# Mutating a nanobody against an AMP-binding enzyme C-terminal domain-containing protein

The target is an AMP-binding enzyme C-terminal domain-containing protein from Actinomycetes.

Target sequence: MGRAGDRIGGAFMIPVNDVESELLRHPGVQDVALVGYPDGQGGELACAVVVPAGAHQVTLEELREYLGGLGMTYWYMPTRLVCVDALPRNGMGKVRKVSLRRWLKGEVSFDDALTDV

Starting nanobody (VHH), numbered sequentially along the chain: QVQLVETGGGLVQTGGSLRLSCKASGRTLSDLDTGWFRQAPGKERDFVAKISKYGGRTTYADSVKGRFTISRDNASNMVYLLMNNLKPEDTAVYYCAASRIYDEYGTPPSYFQYWGQGTQVTVSS

Co-folded model of the target and the binder:
């Protein structure tokens, strides 16, 4: 089930691990991390940072339709898709989400986020 | 390592046209999102256009939509910006940029890892 306290957003409290688990089952997704980004109004929305499987471009609409078909409420779904070559992981295989959030805020380059310990 | 070199800048009259070219070396542009930015004196770099590595999807700034066309030629490893109906406010240094990242909303400069040296475009009234 993942970490019980991993949540994104204000009023909606998105269940990050559940959403990540469902996205990982999509055949176009090799790896994924769901991270918060500011909505500009004091809250957060979810960005899916995806390593695509194969040459096909997954789209945000495709992933949202997939999640909707599984019965997921629309306010849990990612509102932004970013596709990358690899996710920054520590030696235990855990995604370093602080690094991803800093990159999404423009505080570091993606290459620095990948190598940040 | 990726090197980007812009050519094709110059002086052009209002209403005229110009085509910028960007040659990449070190990596194939089919593996990169590629785009153009511009910077007028004393201003920040503004997004102009980008073309996605995935299927060649294009994105344009509102100020250039319908006037500028970005395209890519994978055989020559070139990206182009065709600029039609140029206006004095288009005057700027234009930079070619490339990213290993796909982000539909990734138009800020921080999403691009590789940059050219720029080419001057001046639109006279």

All structures and binding outcomes here are computed predictions, and none comes from an assay.

## Step 1: Tyr105Asp and Tyr111Glu

Two tyrosines in the binder's CDR3 loop become acids. Tyr105 rests against target Arg80, while Tyr111 hydrogen-bonds to that arginine, lies against target Trp103 and Leu104, and bonds to the Leu104 backbone. Put simply, the pair is predicted to make this binder stick less tightly, so the starting design stays.

The variant has no reliable placement on the target. Acids near an arginine look sensible, but here the charge may not repay the loss of two rings.

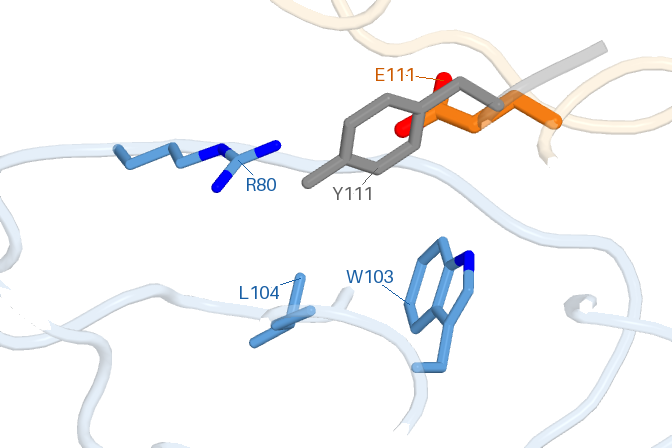
Tyr111Glu beside target Arg80, Trp103 and Leu104, with the old side chain gray, the new one orange and the target's residues blue. Only one of the repeated predictions is pictured each time, with dashes for its possible hydrogen bonds; a bond that most other predictions lack is treated as absent in the text.

## Step 2: Tyr102Arg and Asp103Lys

Binder Tyr102 sits against target Cys83, their backbones joined by a hydrogen bond. Binder Asp103 forms a salt bridge with target Arg80 and touches Val82. Predicted binding with Tyr102Arg and Asp103Lys worsens greatly, and both are dropped.

No trustworthy complex emerges. The pair removes the arginine's acidic partner and brings in two positive charges, so repulsion is a plausible contributor.

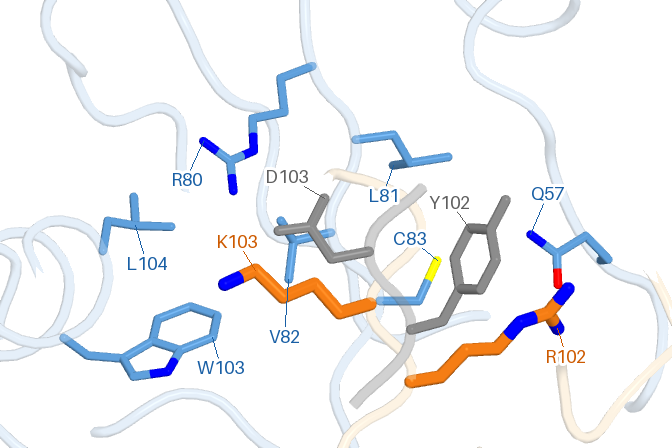
Tyr102Arg and Asp103Lys, laid onto the earlier design's pose, near target Arg80, Val82 and Cys83.

## Step 3: Tyr54Ser, Tyr102Phe and Asp103Asn

In CDR2, Tyr54, which leans on target Gln57, shrinks to serine. Tyr102, against target Cys83, loses its hydroxyl, and Asp103, paired with target Arg80, becomes a neutral amide. With these three mutations, the binder's computed affinity falls steeply, and none is kept.

The binding geometry is uncertain. Asparagine has the shape of aspartate but cannot form a salt bridge, which may matter, though either tyrosine change could share the blame.

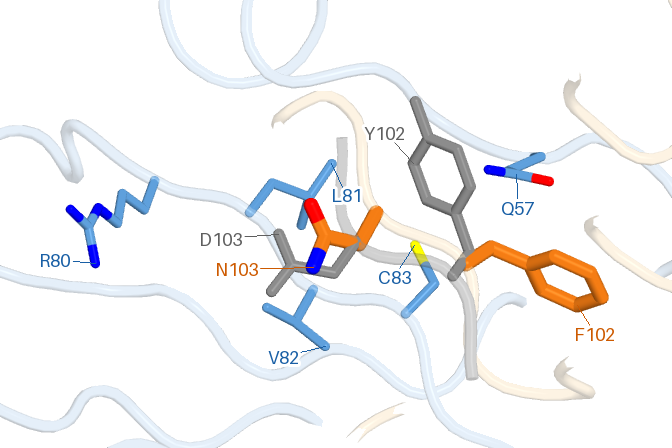
Tyr102Phe and Asp103Asn with target Gln57 and the stretch from Arg80 to Cys83.

## Step 4: Arg100Tyr and Tyr102His

Binder Arg100 makes salt bridges to target Asp85 and Asp111, and binder Tyr102 covers target Cys83. Predicted affinity for the Arg100Tyr and Tyr102His variant goes down sharply, so it is set aside.

The nanobody cannot be positioned with confidence. Tyrosine offers the target's acids no countercharge, and the smaller, more polar histidine may cover the cysteine poorly.

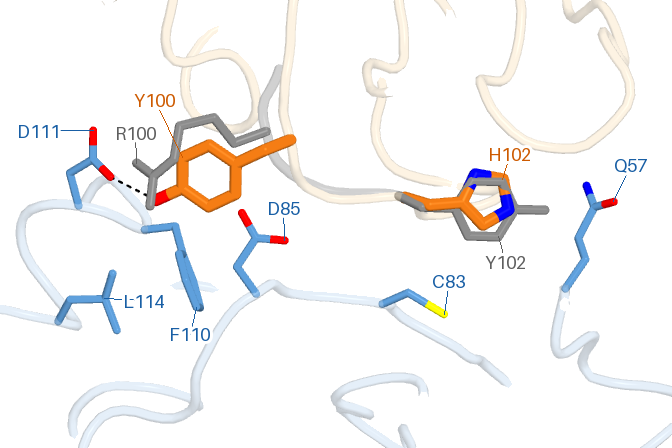
Arg100Tyr and Tyr102His near target Cys83, Asp85 and Asp111.

## Step 5: Tyr102Leu and Gln113Asn

Leucine replaces the Tyr102 ring on target Cys83, and asparagine shortens Gln113, which only grazes target Phe110 and Asp111. The result is modelled as a far looser binder than the best design so far, still the starting sequence.

Again there are no dependable contacts to read. Since binder Gln113 is peripheral, the lost ring is the likelier cause, perhaps because it steadies the backbone pairing with the target's strand.

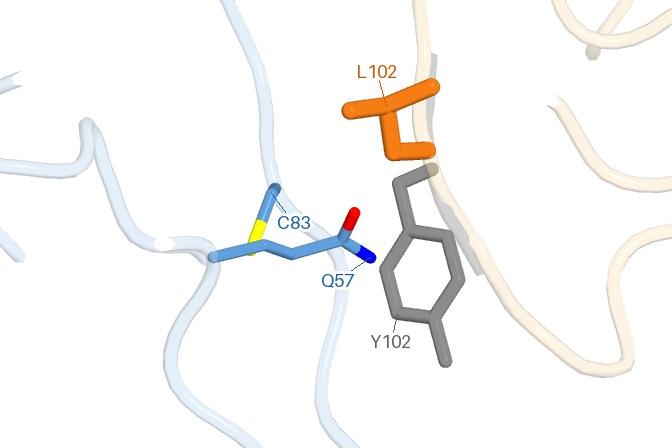
Tyr102Leu beside target Gln57 and Cys83.

## Step 6: Lys53Leu and Tyr54His

Binder Lys53 has no lasting contact with the target, while its neighbor Tyr54 lies against target Gln57. Swap in Lys53Leu and Tyr54His and the nanobody is predicted to bind much like the best design so far, which stays in place.

Leu53 brushes target Gln57, and His54 takes over the packing against it. This contact apparently does not require tyrosine.

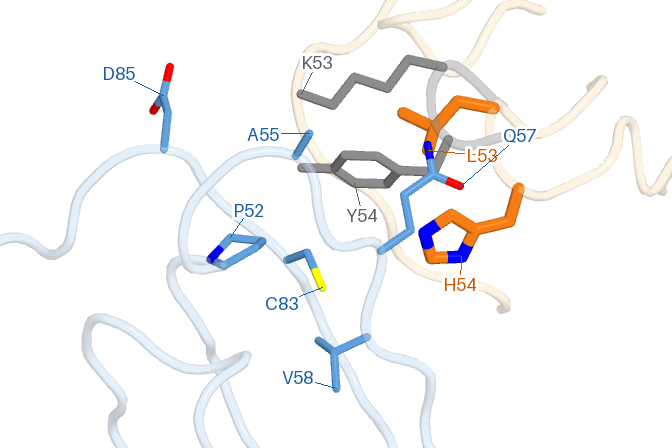
Tyr54His and Lys53Leu with target Gln57 and its surroundings, including Ala55 and Val58.

## Step 7: Tyr54Leu and Gly55Pro

Leucine now replaces Tyr54 against target Gln57, and proline replaces Gly55, which makes no consistent contact. In short, the two mutations make the binder stick more tightly in the prediction, and both are carried forward.

Leu54 still packs against target Gln57, and Pro55 finds no partner, so the contacts do not explain the gain. Proline may stiffen CDR2 in a useful shape, but its effect cannot be separated from the leucine's.

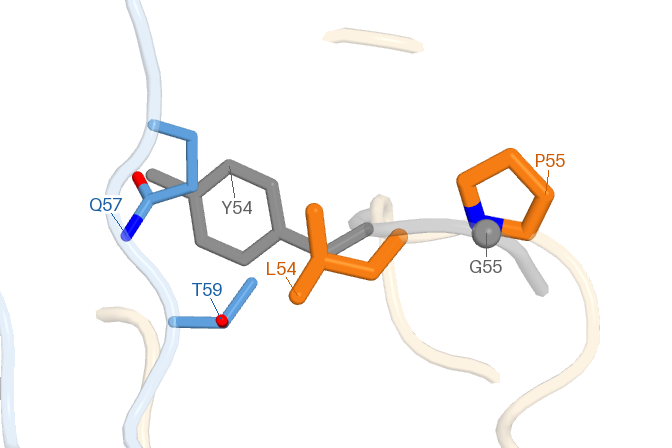
Tyr54Leu and Gly55Pro near target Gln57 and Thr59, with the old binder laid onto the new pose.

## Step 8: Lys53Arg and Glu104Asp

In the updated design, binder Lys53 touches and hydrogen-bonds to target Gln57, while binder Glu104 skims target Leu81. Modelled binding with Lys53Arg and Glu104Asp improves, making this the best design so far.

Arg53 only brushes target Gln57, Asp104 has no stable contact, and binder Ser110 stops packing against target Gly106. Both mutations preserve charge, and these thinner contacts offer no explanation for the improvement.

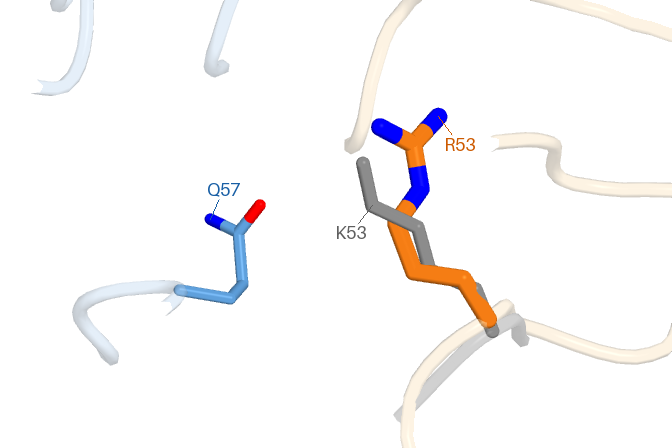
Lys53Arg beside target Gln57.

## Step 9: Arg53Lys, Leu54Tyr and Pro108Ser

Arg53, grazing target Gln57, and Leu54, packed against it, revert to their starting residues. Pro108, which has no regular target contact, becomes serine. So modified, the binder suffers a large fall in predicted affinity, and the mutations are discarded.

Lys53 and Tyr54 meet target Gln57 much as their predecessors do, but binder Tyr102 loses its own packing there. Binder Tyr111 regains a hydrogen bond to target Arg80 and contact with Trp103. These mixed shifts hardly account for so large a drop.

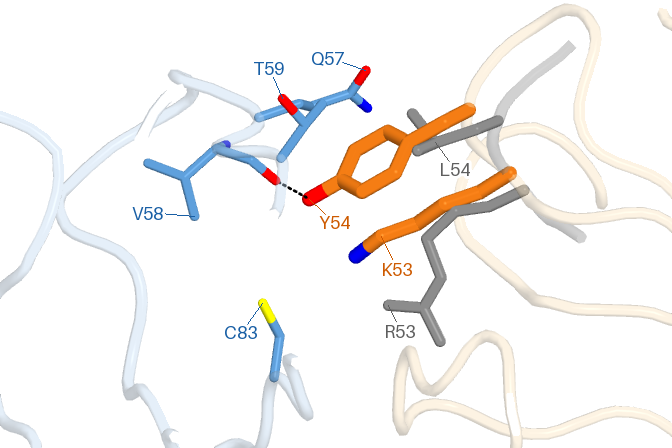
Leu54Tyr and Arg53Lys with target Gln57, Val58, Thr59 and Cys83.

## Step 10: Asp103Gly and Tyr105Asp

This pair in effect moves an acid along CDR3. Asp103 bridges to target Arg80 and touches Val82, while Tyr105 lies against the same arginine. Predicted affinity for the variant goes down, and the step 8 design stands.

Asp105 takes up both packing and a salt bridge with target Arg80, but Gly103 scarcely reaches target Leu81 and Val82. Binder Asp104 gains a backbone hydrogen bond with target Leu81, and binder Ser110 and Tyr111 gain contacts with target Trp103. The acid seems more useful at position 103, where it also supplies packing.

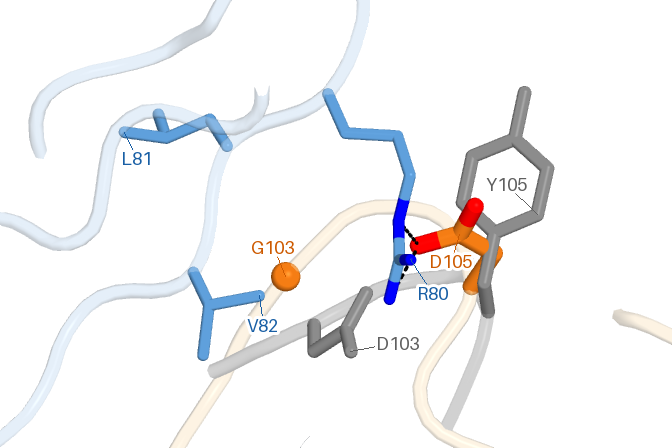
Asp103Gly and Tyr105Asp along target Arg80, Leu81 and Val82.

## Step 11: Tyr105Leu, Pro109Ala and Ser110His

Binder Tyr105 rests on target Arg80, and binder Pro109 has no steady partner. Ser110 lightly touches target Trp103, Gly106 and residues 108 to 110. The triple mutant is predicted to be a tighter binder than the best design so far, and replaces it.

Leu105 keeps the arginine contact, and Ala109 remains free. His110 settles against target Trp103 and Gly106 and hydrogen-bonds to the tryptophan's backbone, while binder Tyr111 again engages target Arg80 and Trp103. A polar ring reaching farther than serine is an appealing explanation, although the histidine is not tested alone.

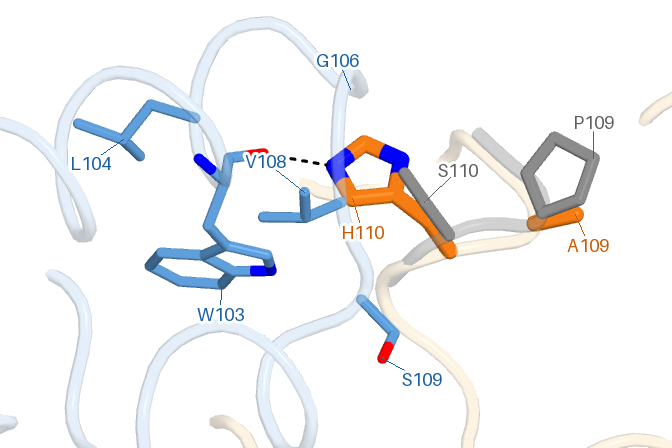
Ser110His and Pro109Ala near target Trp103, Gly106 and Val108.

## Step 12: Leu105Tyr and Tyr111Glu

Binder Leu105 lies against target Arg80, and Tyr111 hydrogen-bonds to that arginine while touching target Trp103. Swap in Leu105Tyr and Tyr111Glu and the nanobody ends up a weaker predicted binder, so the pair is not kept.

Tyr105 and Glu111 preserve the packing, but the glutamate forms no salt bridge to replace the lost hydrogen bond. Binder Asp104 bonds to the backbones of target Leu60 and Leu81, yet comes close to target Glu61, where like charges may exact a cost.

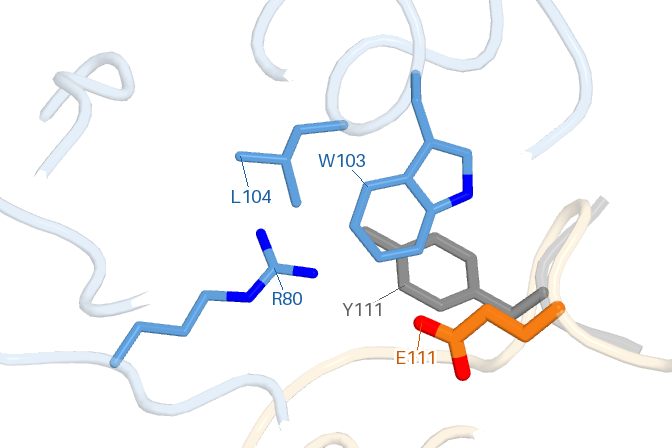
Tyr111Glu with target Arg80, Trp103 and Leu104.

## Step 13: Ile101Gln and Asp103Pro

Binder Ile101 nestles among target Val84, Trp103 and Phe110, and binder Asp103 engages target Arg80 and Val82. Put simply, Ile101Gln and Asp103Pro are expected to make the binder stick far less tightly, and both are rejected.

No convincing bound arrangement appears. Glutamine brings a polar amide to a hydrophobic patch, while proline removes a charge and constrains the backbone, so either could be responsible.

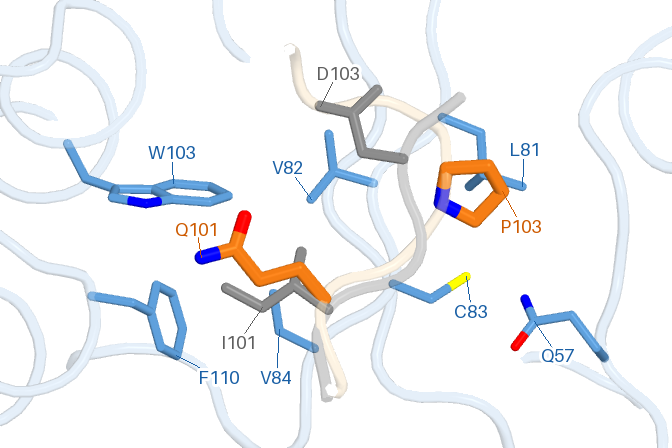
Ile101Gln and Asp103Pro, laid onto the earlier design's pose, near target Val82, Val84, Trp103 and Phe110.

## Step 14: Leu54Asp and Leu105Tyr

Two binder leucines change, Leu54 against target Gln57 and Leu105 against target Arg80. Computed binding with Leu54Asp and Leu105Tyr worsens markedly, leaving the step 11 design in place.

Tyr105 maintains the packing, and binder Asp104 adds a backbone bond with target Leu81, but Asp54 loses touch with the target. The short, charged side chain is the likelier culprit, since tyrosine, histidine and leucine can all pack at that position.

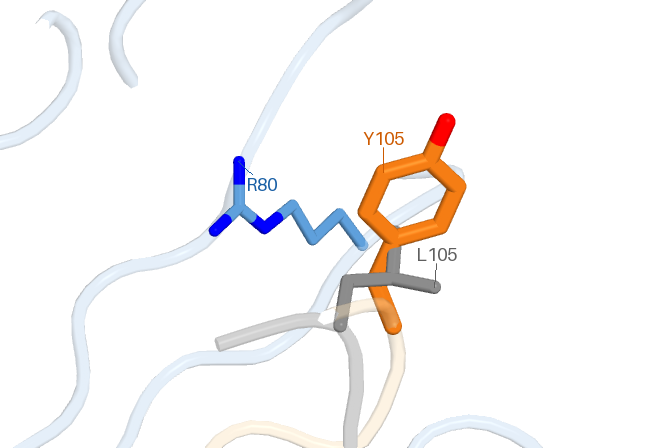
Leu105Tyr beside target Arg80.

## Step 15: Leu105Tyr, Pro108Ala and Tyr111Glu

The step 12 mutations return at Leu105 and Tyr111, both partners of target Arg80, now with alanine replacing the noncontacting Pro108. With all three, predicted affinity holds about steady, and the best design so far is unchanged.

Tyr105 packs as before, but Glu111 now forms a salt bridge with target Arg80 while touching Trp103. Ala108 makes no firm contact, yet is the only difference from step 12. Removing the proline may let the loop bring the glutamate to the arginine.

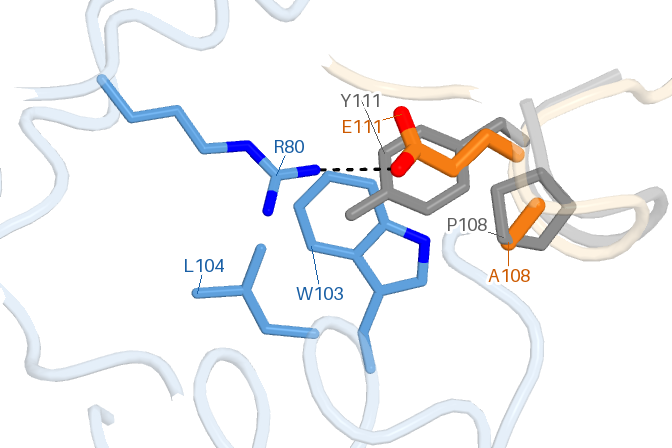
Tyr111Glu and Pro108Ala near target Arg80, Trp103 and Leu104.

## Step 16: Asp103Leu and Tyr111Asn

Binder Asp103 and Tyr111 both make polar bonds to target Arg80, and they touch target Val82 and Trp103, respectively. Predicted affinity for the Asp103Leu and Tyr111Asn variant goes far down, and it is dropped.

Its placement is unreliable. Leucine cannot pair with a charge and asparagine has much less reach than tyrosine, so the arginine probably loses both polar partners.

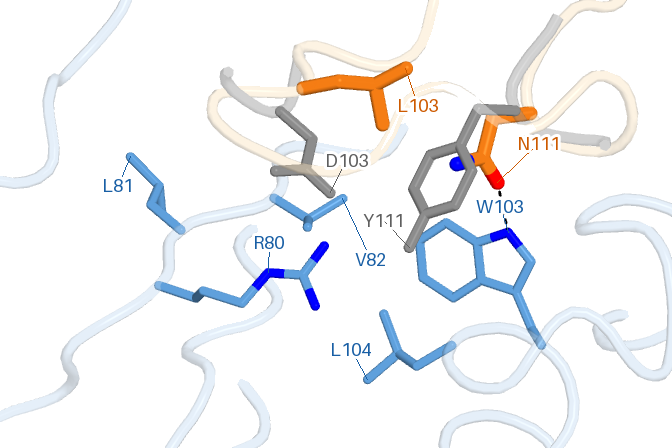
Tyr111Asn and Asp103Leu with target Arg80, Val82 and Trp103.

## Step 17: Leu105Gln, Pro108Ala and Tyr111Glu

Glutamine replaces Leu105 against target Arg80, alanine replaces the noncontacting Pro108, and glutamate replaces Tyr111 beside target Arg80 and Trp103. The resulting nanobody is modelled as a tighter binder than the best design so far, and all three mutations are kept.

Glu111 bridges to the arginine and touches the tryptophan, with Ala108 still free. Gln105 retains the arginine packing and adds a hydrogen bond to the backbone of target Thr79. Only position 105 differs from step 15, so glutamine outdoes tyrosine in this setting, plausibly through that bond.

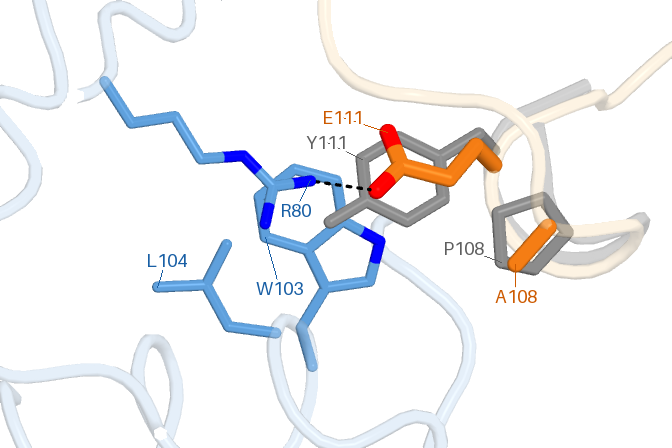
Tyr111Glu and Pro108Ala beside target Arg80, Trp103 and Leu104.

## Step 18: Arg53Val, Arg100Ser and Tyr102Ser

Binder Arg53 brushes target Gln57, Arg100 pairs with target Asp85 and Asp111, and Tyr102 lies against target Gln57 and Cys83, bonding to the latter's backbone. Swap in valine and two serines and the nanobody ends up a much weaker predicted binder, so none is retained.

No credible complex results. The serines probably matter most, as they remove both a bridging charge and an aromatic surface.

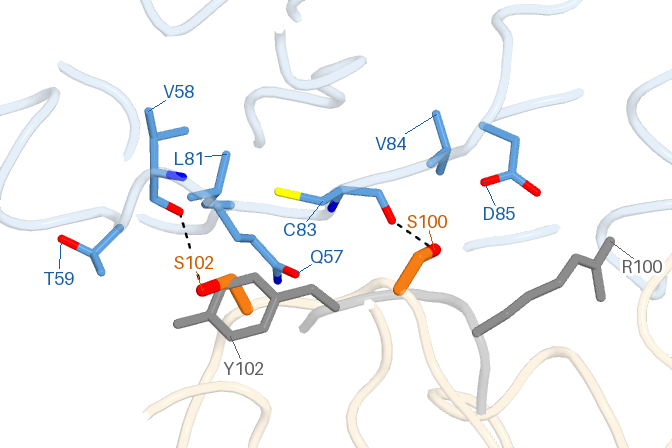
Tyr102Ser and Arg100Ser near target Gln57, Cys83 and Asp85.

## The final design and what this target wants

The overall best design comes from step 17 and is predicted to bind far better than the start. It carries Lys53Arg, Tyr54Leu, Gly55Pro, Glu104Asp, Tyr105Gln, Pro108Ala, Pro109Ala, Ser110His and Tyr111Glu. Its confidently modelled interface also includes a salt bridge from binder Arg57 to target Glu61.

Final sequence: QVQLVETGGGLVQTGGSLRLSCKASGRTLSDLDTGWFRQAPGKERDFVAKISRLPGRTTYADSVKGRFTISRDNASNMVYLLMNNLKPEDTAVYYCAASRIYDDQGTAAHEFQYWGQGTQVTVSS

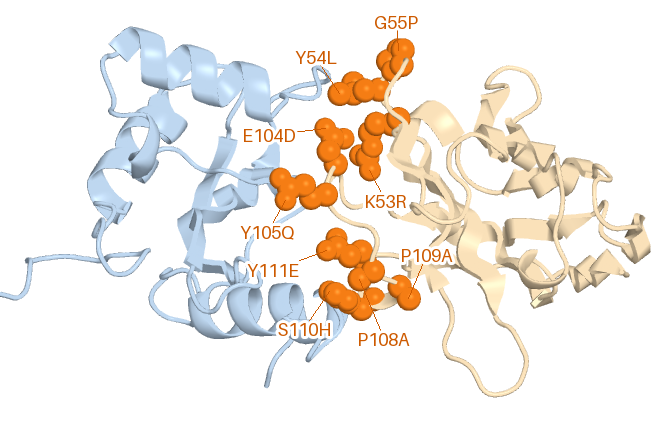
The whole final complex, with the target pale blue, the binder pale orange and the side chains that differ from the start as orange spheres.

The predictions favor keeping the CDR3 core intact: a positive Arg100 for target Asp85 and Asp111, a hydrophobic Ile101 for target Val84, Trp103 and Phe110, an aromatic Tyr102 along target Cys83, and an acidic Asp103 for target Arg80. Every variant that alters this core fares worse, although each carries several mutations.

Around the core, they favor a side chain that can pack against target Gln57, such as leucine at binder position 54 with proline next to it, and a polar ring at position 110 against target Trp103 and Gly106. Near target Arg80, the preferred combination is glutamine at binder position 105, which both packs and hydrogen-bonds, with glutamate at 111 and alanine at 108. The predictions argue against aspartate at binder position 54 or 105, against Glu111 while Pro108 remains, and above all against giving up the charges and packing of binder residues 100 to 103.